# Side-chain replacements in a minibinder against a SprT-like protein

The target surface covered by this binder was a mix of strands, loops and short stretches of helix, with exposed tyrosines and many arginines. It belonged to a SprT-like domain-containing protein from Alphaproteobacteria.

Target sequence: MQLQCTMINCPIRNRREGSFPLSVESLAKGHRRIGTVREIAERWGLANRLSRAADLEPAFREMLDCAVVVSRRARTLAGSAYTKERRIVLNARLLERGRERDRDATFLHECAHVLADIFHDRPCRHGDRWREMMRLLGEVPNVRHRIPYLSREANAKIIWRCTGCAQAYHYVRRPRRKIKDCYCADCGPENGRLREEIPE

Starting minibinder, 84 residues: ELDLSDLFPEDIEFDIIDELEAAIKRRFKEGGFEEALKVARKVKAKLEAGEEPDDDDLDYIYQILQVLNPKHRMRFRGADYDDQ

Modelled complex:
């Protein structure tokens, strides 16, 4: 299912200058800007959740001004935060009907990164500072998602399979190394030859 | 120690890169992984700067993680391995 572009399909461009245009590099990656953190939080009913961080100025204000971008290229990654670029990226599949809980949790997870990184003026990754922001926003600070439709196996484009033991290697993108240059260690270099399959 | 068995390229971060670098050095002291170390350091530099790493670099690191993954046990032809 394609992205749900909310109401009217007219992004905020009409209200705001091009002060938040995506870079050429971001557009090349299949990213589409859908608004600011402030606008998205209002649209998704999460403004009260974010307001719990209101005392963390100026980080709170700067977070609200970050761009929210949807990626159609992302396969297994639910979201990411690029604080220096003032940008949050969400996997487009989170916007499909019925996935609002995964969408909201991912959005808040990335907001917590932006808050922590700006407030502490350093990359906080998944450390205690990020965990504090997650808890402030009312989220469990889990580092990795468990979203089934974003799993590696669900999104593999290529499978390399050992002809000896049938062990499978799932790839979202074609590996750099040639299949002929690899082998299954369990079966050895002669019996562990790999064959490429396309997932059904 | 970090479990490398279920990582995706999008999960790459400082602790993963450091563990990958250490695992490569422990397993292959010479040859076969010089490019992997170079790419890992490039990705780490991007993460230190708060920037998005290159997709091609992440895909390469993912393939290297598959080589190091105890569940999948892929090897490269022509590389020397410590078979202890």
């Amino acid at each position: 299912m394609q992205l749900q572009c909310t109401m009217i399909n007219c992004p905020i461009r009409n209200r705001r200058e091009g002060s938040f245009p995506l870079s050429v590099e971001s557009l090349a990656k299949g990213h589409r800007r859908i608004g600011t953190v402030r606008e998205i939080a209002e649209r998704w009913g999460l403004a009260n959740r974010l307001s719990r961080a209101a005392d963390l100025e100026p980080a709170f204000r700067e977070m609200l001004d970050c761009a929210v971008v949807v990626s159609r290229r992302a396969r297994t990654l639910a979201g990411s935060a690029y604080t220096k670029e003032r940008r949050i990226v969400l996997n487009a599949r989170l916007l499909e009907r019925g996935r609002e809980r995964d969408r909201d949790a991912t959005f808040l997870h990335e907001c917590a990164h932006v808050l922590a990184d700006i407030f502490h003026d350093r990359p906080c990754r998944h450390g205690d500072r990020w965990r504090e922001m997650m808890r402030l926003l009312g989220e469990v600070p889990n580092v990795r998602h468990r979203i089934p439709y974003l799993s590696r196996e669900a999104n593999a484009k290529i499978i390399w399979r050992c002809t000896g033991c049938a062990q499978a290697y799932h790839y979202v993108r074609r590996p750099r190394r040639k299949i002929k240059d690899c082998y299954c260690a369990d079966c050895g270099p002669e019996n562990g030859r790999l064959r490429e399959e396309i997932p059904e | 120690e970090l479990d490398l068995s279920d990582l995706f390229p999008e999960d790459i971060e400082f602790d993963i890169i450091d563990e990958l670098e250490a695992a490569i050095k422990r397993r292959f002291k010479e040859g076969g992984f010089e490019e992997a170390l170079k790419v890992a350091r490039k990705v780490k530099a991007k993460l230190e700067a708060g920037e998005e790493p290159d997709d091609d670099d992440l895909d390469y690191i993912y393939q290297i993680l598959q080589v190091l993954n105890p569940k999948h046990r892929m090897r490269f032809r022509g590389a020397d391995y410590d078979d202890q």

None of these binders was made or assayed, so all structures and binding effects are predictions. Each variant was built from and compared with the current lead, initially the starting design.

## Q63D

Gln63, in the binder's third helix, rested against target Pro175 and hydrogen-bonded to the Arg176 backbone. With aspartate there, computed binding stayed about level. The binder shifted, and Asp63 met target Tyr171 while binder Tyr62 lost that contact, so gains may have offset losses. The replacement was not kept.

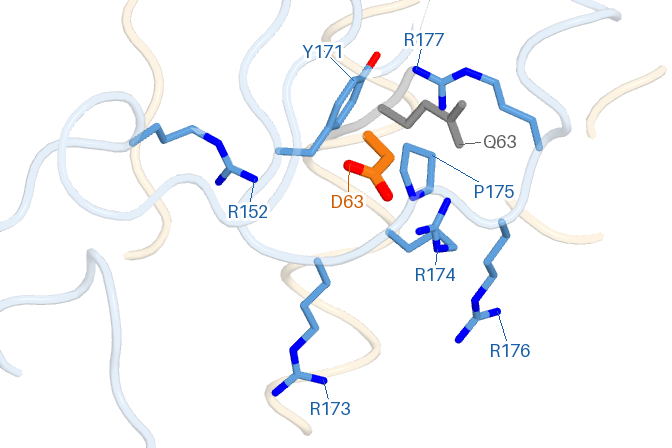
Q63D near target Tyr171, Pro175 and Arg176, with the old side chain gray, the new one orange and target residues blue. Here and below, any dashes link polar atoms that lie close in one sampled model; the text counts only contacts that most of the models share.

## M74I

Met74, on the binder's strand, lay against target Trp160, Tyr169 and Cys182. Isoleucine made little difference to computed binding and was not adopted. In a shifted pose it traded target Trp160 for Leu194, suggesting that this patch accepted more than one hydrophobic shape.

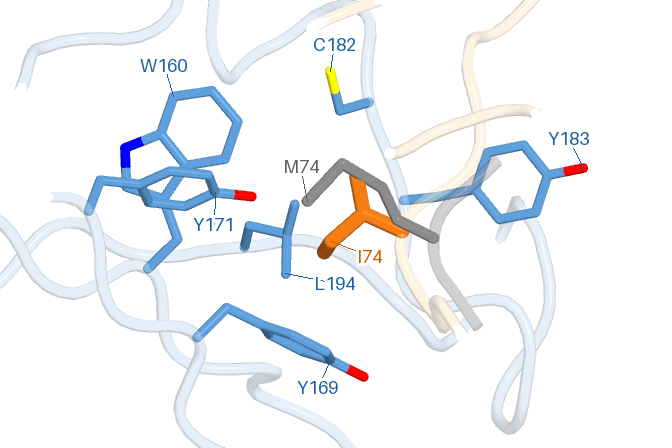
M74I among target Trp160, Tyr169, Cys182 and Leu194.

## D59V

Valine replaced Asp59, which formed a salt bridge from the third helix to target Arg173. Computed binding went down, and no reliable pose emerged. Leaving the arginine without this acidic partner was a plausible cause.

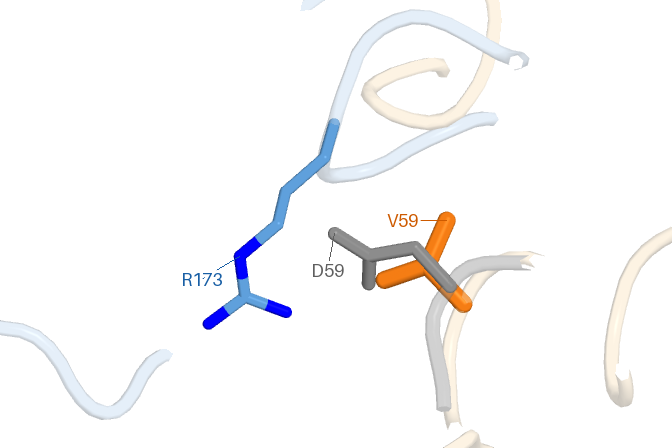
D59V beside target Arg173, overlaid on the earlier design's pose.

## Y60R

Next along the helix, Tyr60 leaned on target Arg176. Changing it to arginine lowered computed binding. The binder could not be placed with confidence, perhaps because the new positive charge was repelled by the target's arginine-rich loop.

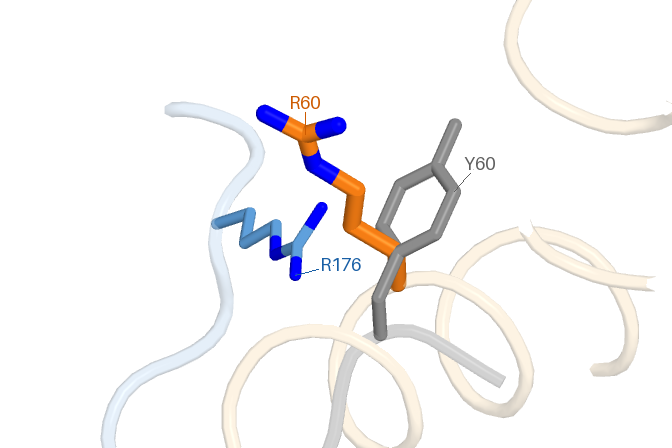
Y60R beside target Arg176, overlaid on the earlier design's pose.

## D55T

Asp55, also in the third helix, only grazed target Arg173. Computed binding fell with threonine, and the pose became uncertain. So faint a contact hardly explained the loss, although longer-range charge attraction may have mattered.

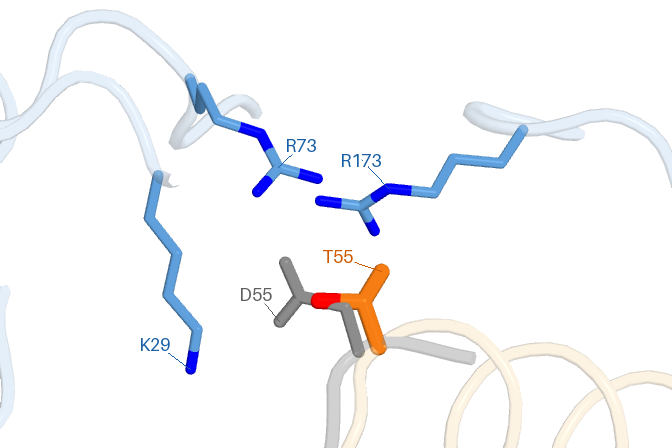
D55T on the earlier design's pose, with target Lys29, Arg73 and Arg173.

## F76V

The binder strand's Phe76 sat against target Arg177 and Cys182. Shrinking it to valine left computed binding essentially unchanged, and the starting design remained the current lead. Val76 merely brushed target Asp181, Cys182 and Tyr183, so the neighboring backbone hydrogen bonds probably sufficed to hold the strand.

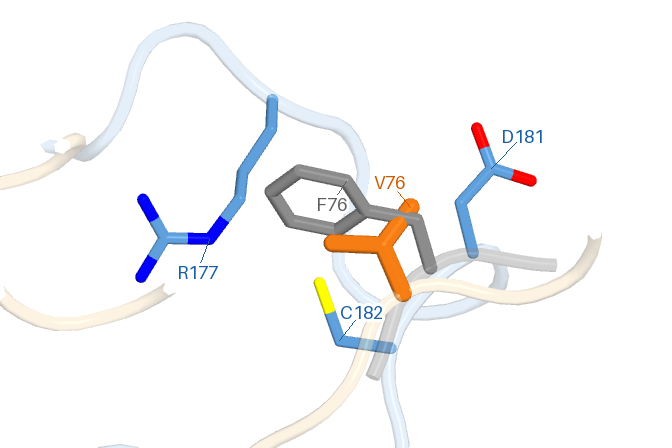
F76V near target Arg177, Asp181 and Cys182.

## I16D

Ile16 lay in a binder loop with no lasting target contact. With aspartate in its place, computed binding went up, making this variant the current lead.

Asp16 had no steady partner either, but the pose moved. Binder Leu2 reached target Ser80 and Tyr82, and binder Asp3 hydrogen-bonded to target His126. Binder Glu13 and Phe14 lost their respective links to target His126 and Arg125. The benefit seemed indirect, possibly from added negative charge near a basic surface.

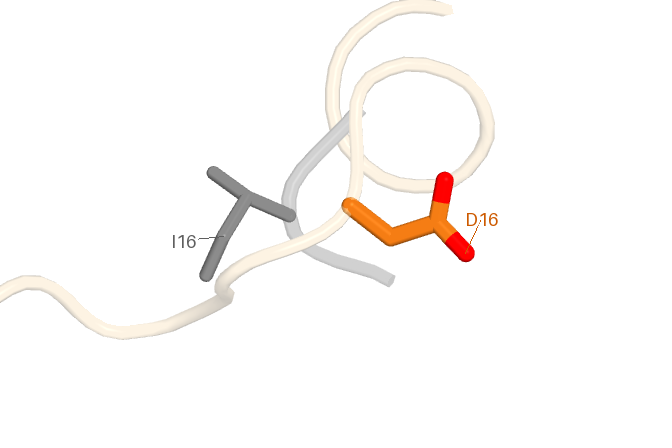
I16D, with no target residue close enough to draw.

## Y62E

Glutamate replaced Tyr62, which pressed from the third helix against target Arg152 and Tyr171. Computed binding dropped sharply, with no dependable pose. The broad aromatic ring probably supplied packing that glutamate could not match.

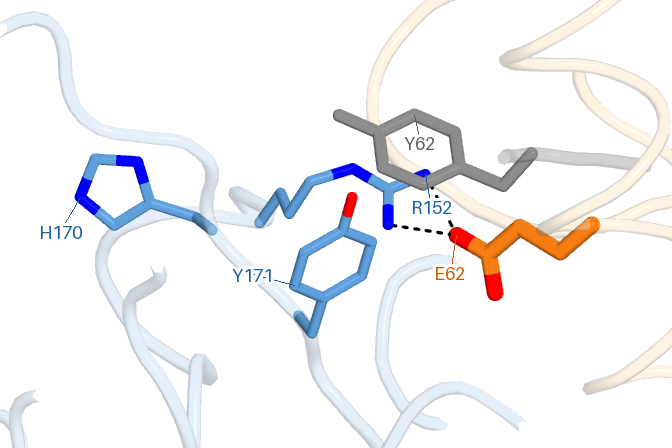
Y62E with target Arg152, His170 and Tyr171.

## Q66W

One helical turn further on, Gln66 touched target Tyr169 and Tyr171 and hydrogen-bonded to the latter. Tryptophan sent computed binding far down and left the binder's placement unresolved. Its bulk may have crowded the tyrosines and disrupted the hydrogen bond.

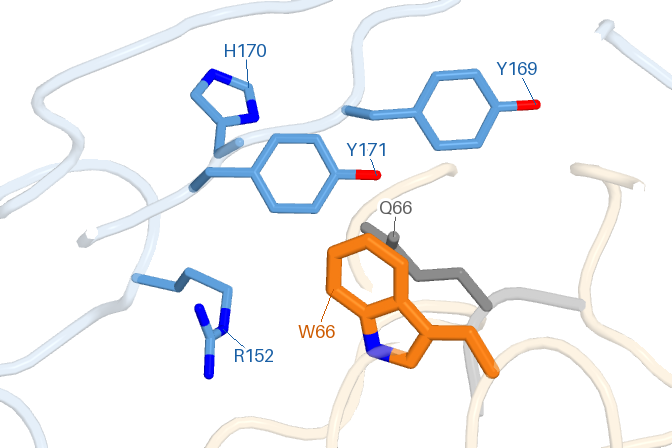
Q66W beside target Tyr169 and Tyr171.

## D59E

This replacement lengthened binder Asp59, the salt-bridge partner of target Arg173, by one carbon. Computed binding rose, and D59E joined I16D in the current lead.

Glu59 formed a salt bridge with target Arg152, hydrogen-bonded to the Val172 backbone and lay against Tyr171, Arg173 and Pro175. Together with the valine result, this suggested that the position favored a negative charge, and that extra reach brought more partners within range.

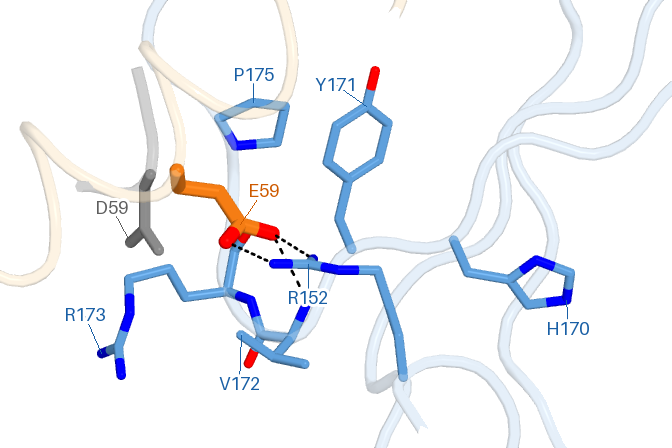
D59E among target Arg152, Tyr171, Val172, Arg173 and Pro175.

## E1M and Y62E

The binder's terminal Glu1, which skimmed target residues including Ala81 and Tyr82, became methionine. Binder Tyr62, against target Arg152 and Tyr171, became glutamate. The pair brought computed binding down.

Met1 found no stable contact, while Glu62 kept both neighbors and formed a salt bridge with target Arg152. Given the earlier Y62E result, the missing ring was the likelier cause, though neither replacement was tried alone on this lead.

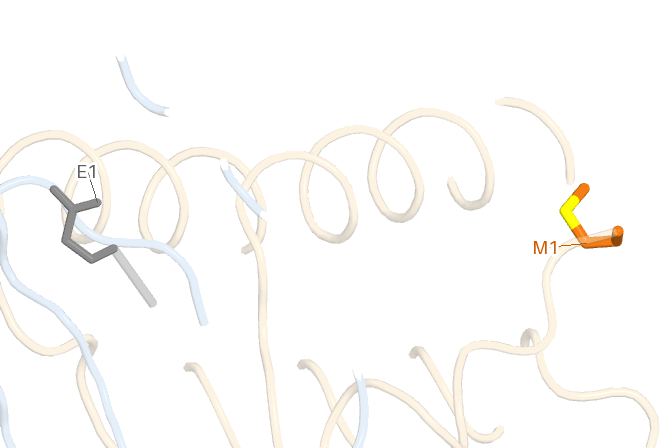
E1M, with the old binder overlaid on the new pose and no target residue near enough to draw.

## E48S and Q63D

Glu48, in the binder's second helix, scarcely reached target Lys84. Binder Gln63 by now contacted target Tyr171, Pro175 and Arg177, with a hydrogen bond to the Arg177 backbone. When they became serine and aspartate respectively, computed binding fell steeply.

Ser48 had no steady partner. Asp63 gained a hydrogen bond to target Tyr171 and a salt bridge to Arg177, but lacked the backbone bond. Binder Gln66 and Arg77 also lost hydrogen bonds to the target. Q63D had been neutral on the starting design, so either this pose depended more on glutamine or E48S contributed.

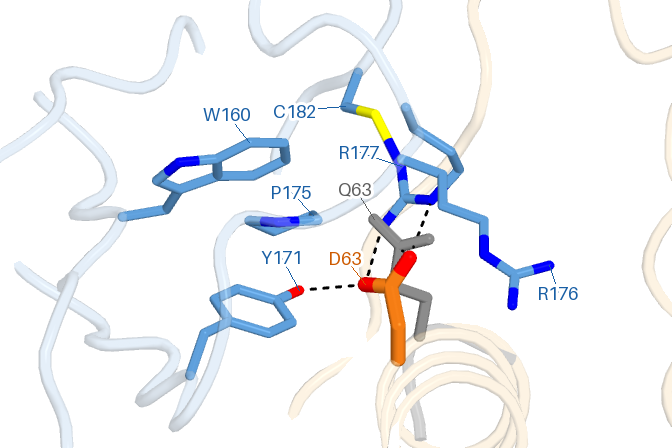
Q63D near target Tyr171, Pro175 and Arg177.

## H72I

His72, in the loop before the binder's strand, made only glancing contact with target Gln167 and Tyr169. Isoleucine caused a large drop in computed binding and gave no trustworthy pose. The contacts did not explain this; a branched side chain may have changed the loop's preferred shape.

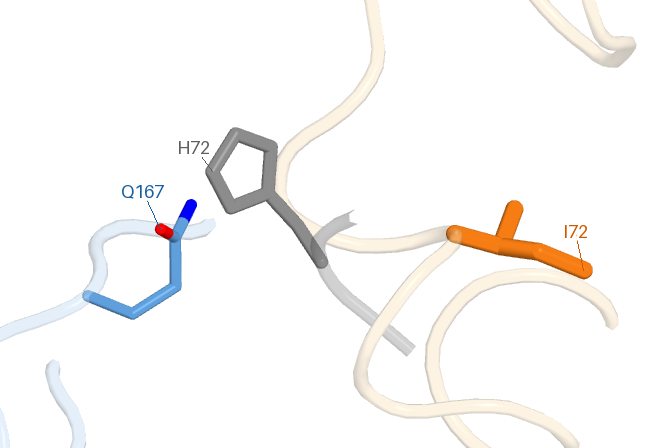
H72I near target Gln167, overlaid on the earlier design's pose.

## Q66E

Binder Gln66, lying against target Tyr169 and Tyr171, was exchanged for the similarly shaped but charged glutamate. Computed binding declined. Glu66 still hydrogen-bonded to target Tyr171 but left Tyr169. Despite new contacts elsewhere, binder Asp55 lost target Arg173 and binder Glu59 lost target Tyr171, hinting that the charge unsettled the helix's fit.

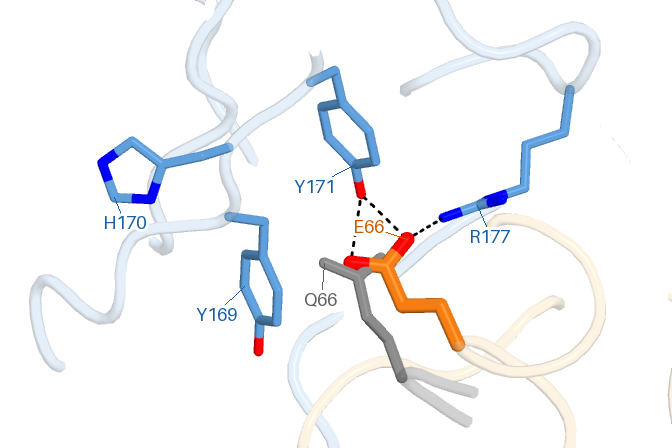
Q66E with target Tyr169, Tyr171 and Arg177.

## E10P and F76V

Proline replaced the binder's loop residue Glu10, which had a salt bridge to target Arg152 and a backbone hydrogen bond to Arg144. Valine replaced binder Phe76, next to target Arg177 and Cys182. Together they drove computed binding far down.

Pro10 held no steady contact, Val76 kept only target Arg177, and binder Arg77 lost its backbone bond to that residue. The earlier tolerance of F76V pointed toward proline as the cause, but that evidence came from a different lead.

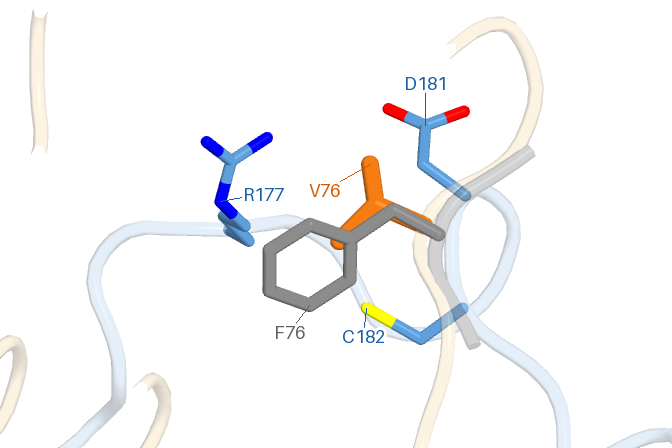
F76V beside target Arg177, Asp181 and Cys182.

## E1S and D3L

At the binder's N-terminus, Glu1 lightly touched the target around Ala81, and Asp3 by now only grazed target Arg125. With serine and leucine in their respective places, computed binding went up, and both entered the current lead.

Ser1 made a backbone-to-backbone hydrogen bond with target Ala81, and Leu3 settled against target Arg125 and His126. Binder Pro9 gained a backbone bond to target Arg144. The terminus appeared better anchored, though the credit could not be divided between the replacements.

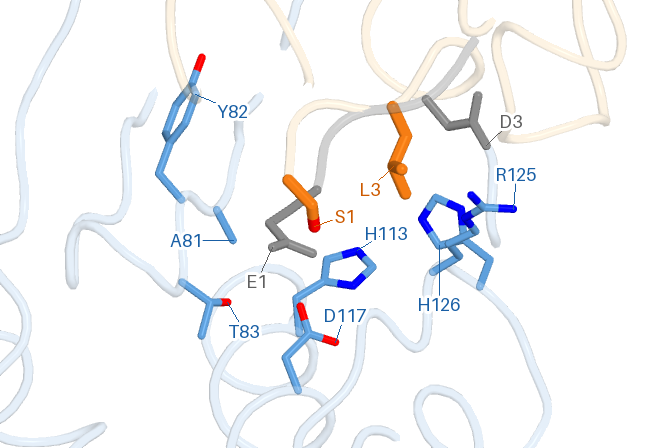
E1S and D3L with target Ala81, Tyr82, Arg125 and His126.

## Q63S

Binder Gln63 still spanned target Tyr171, Pro175 and Arg177 when it was shortened to serine. Computed binding plunged. Ser63 hardly reached target Tyr171, and binder Asp15 lost its hold on target Arg125 and His126. In this pose, glutamine's length was probably needed to reach the target backbone.

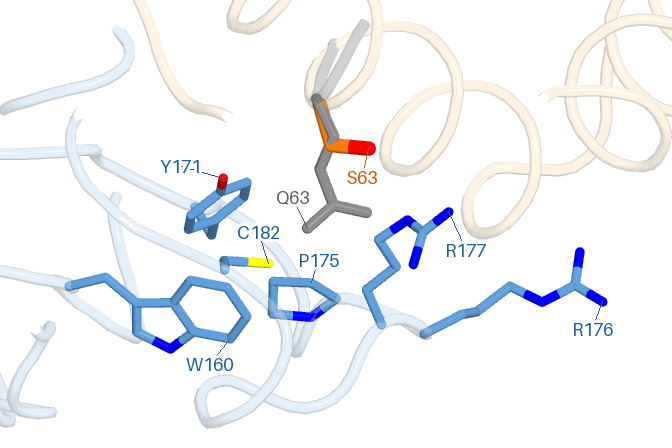
Q63S near target Tyr171, Pro175 and Arg177.

## The design with E1S, D3L, I16D and D59E

The best design overall carried these four replacements, and its computed binding was far above that of the start.

Final sequence: SLLLSDLFPEDIEFDDIDELEAAIKRRFKEGGFEEALKVARKVKAKLEAGEEPDDDDLEYIYQILQVLNPKHRMRFRGADYDDQ

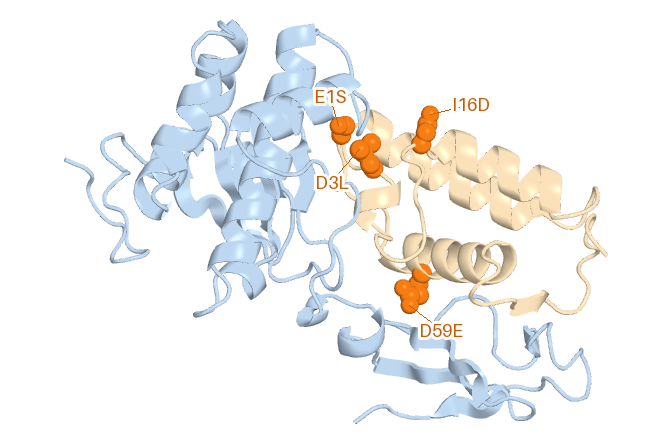
The final complex, with the target pale blue, the binder pale orange and side chains that differ from the start as orange spheres.

## What this target wants from a binder

The predictions favored a third helix that paired acidic residues with the target's arginines and fitted closely around target Tyr171. On the binder, that meant aspartate at 55, the longer glutamate at 59, tyrosines at 60 and 62, and neutral glutamines at 63 and 66.

Binder Arg73, Arg75 and Arg77 formed another anchor by backbone pairing with target Ala185, Tyr183 and Asp181. Between them, positions 74 and 76 each tolerated another hydrophobic residue in the starting design. Toward the binder's N-terminus, the predictions preferred Ser1 and Leu3 together, plus Asp16, which in the final model formed a salt bridge with target Arg125.

Predicted binding suffered from removing the acids at 55 or 59, or from placing arginine at 60, serine at 63, tryptophan at 66 or isoleucine at 72. Proline at 10 was also suspect. Even on this arginine-rich surface, negative charge was favored only in particular places: acids at 62, 63 and 66 never raised computed binding.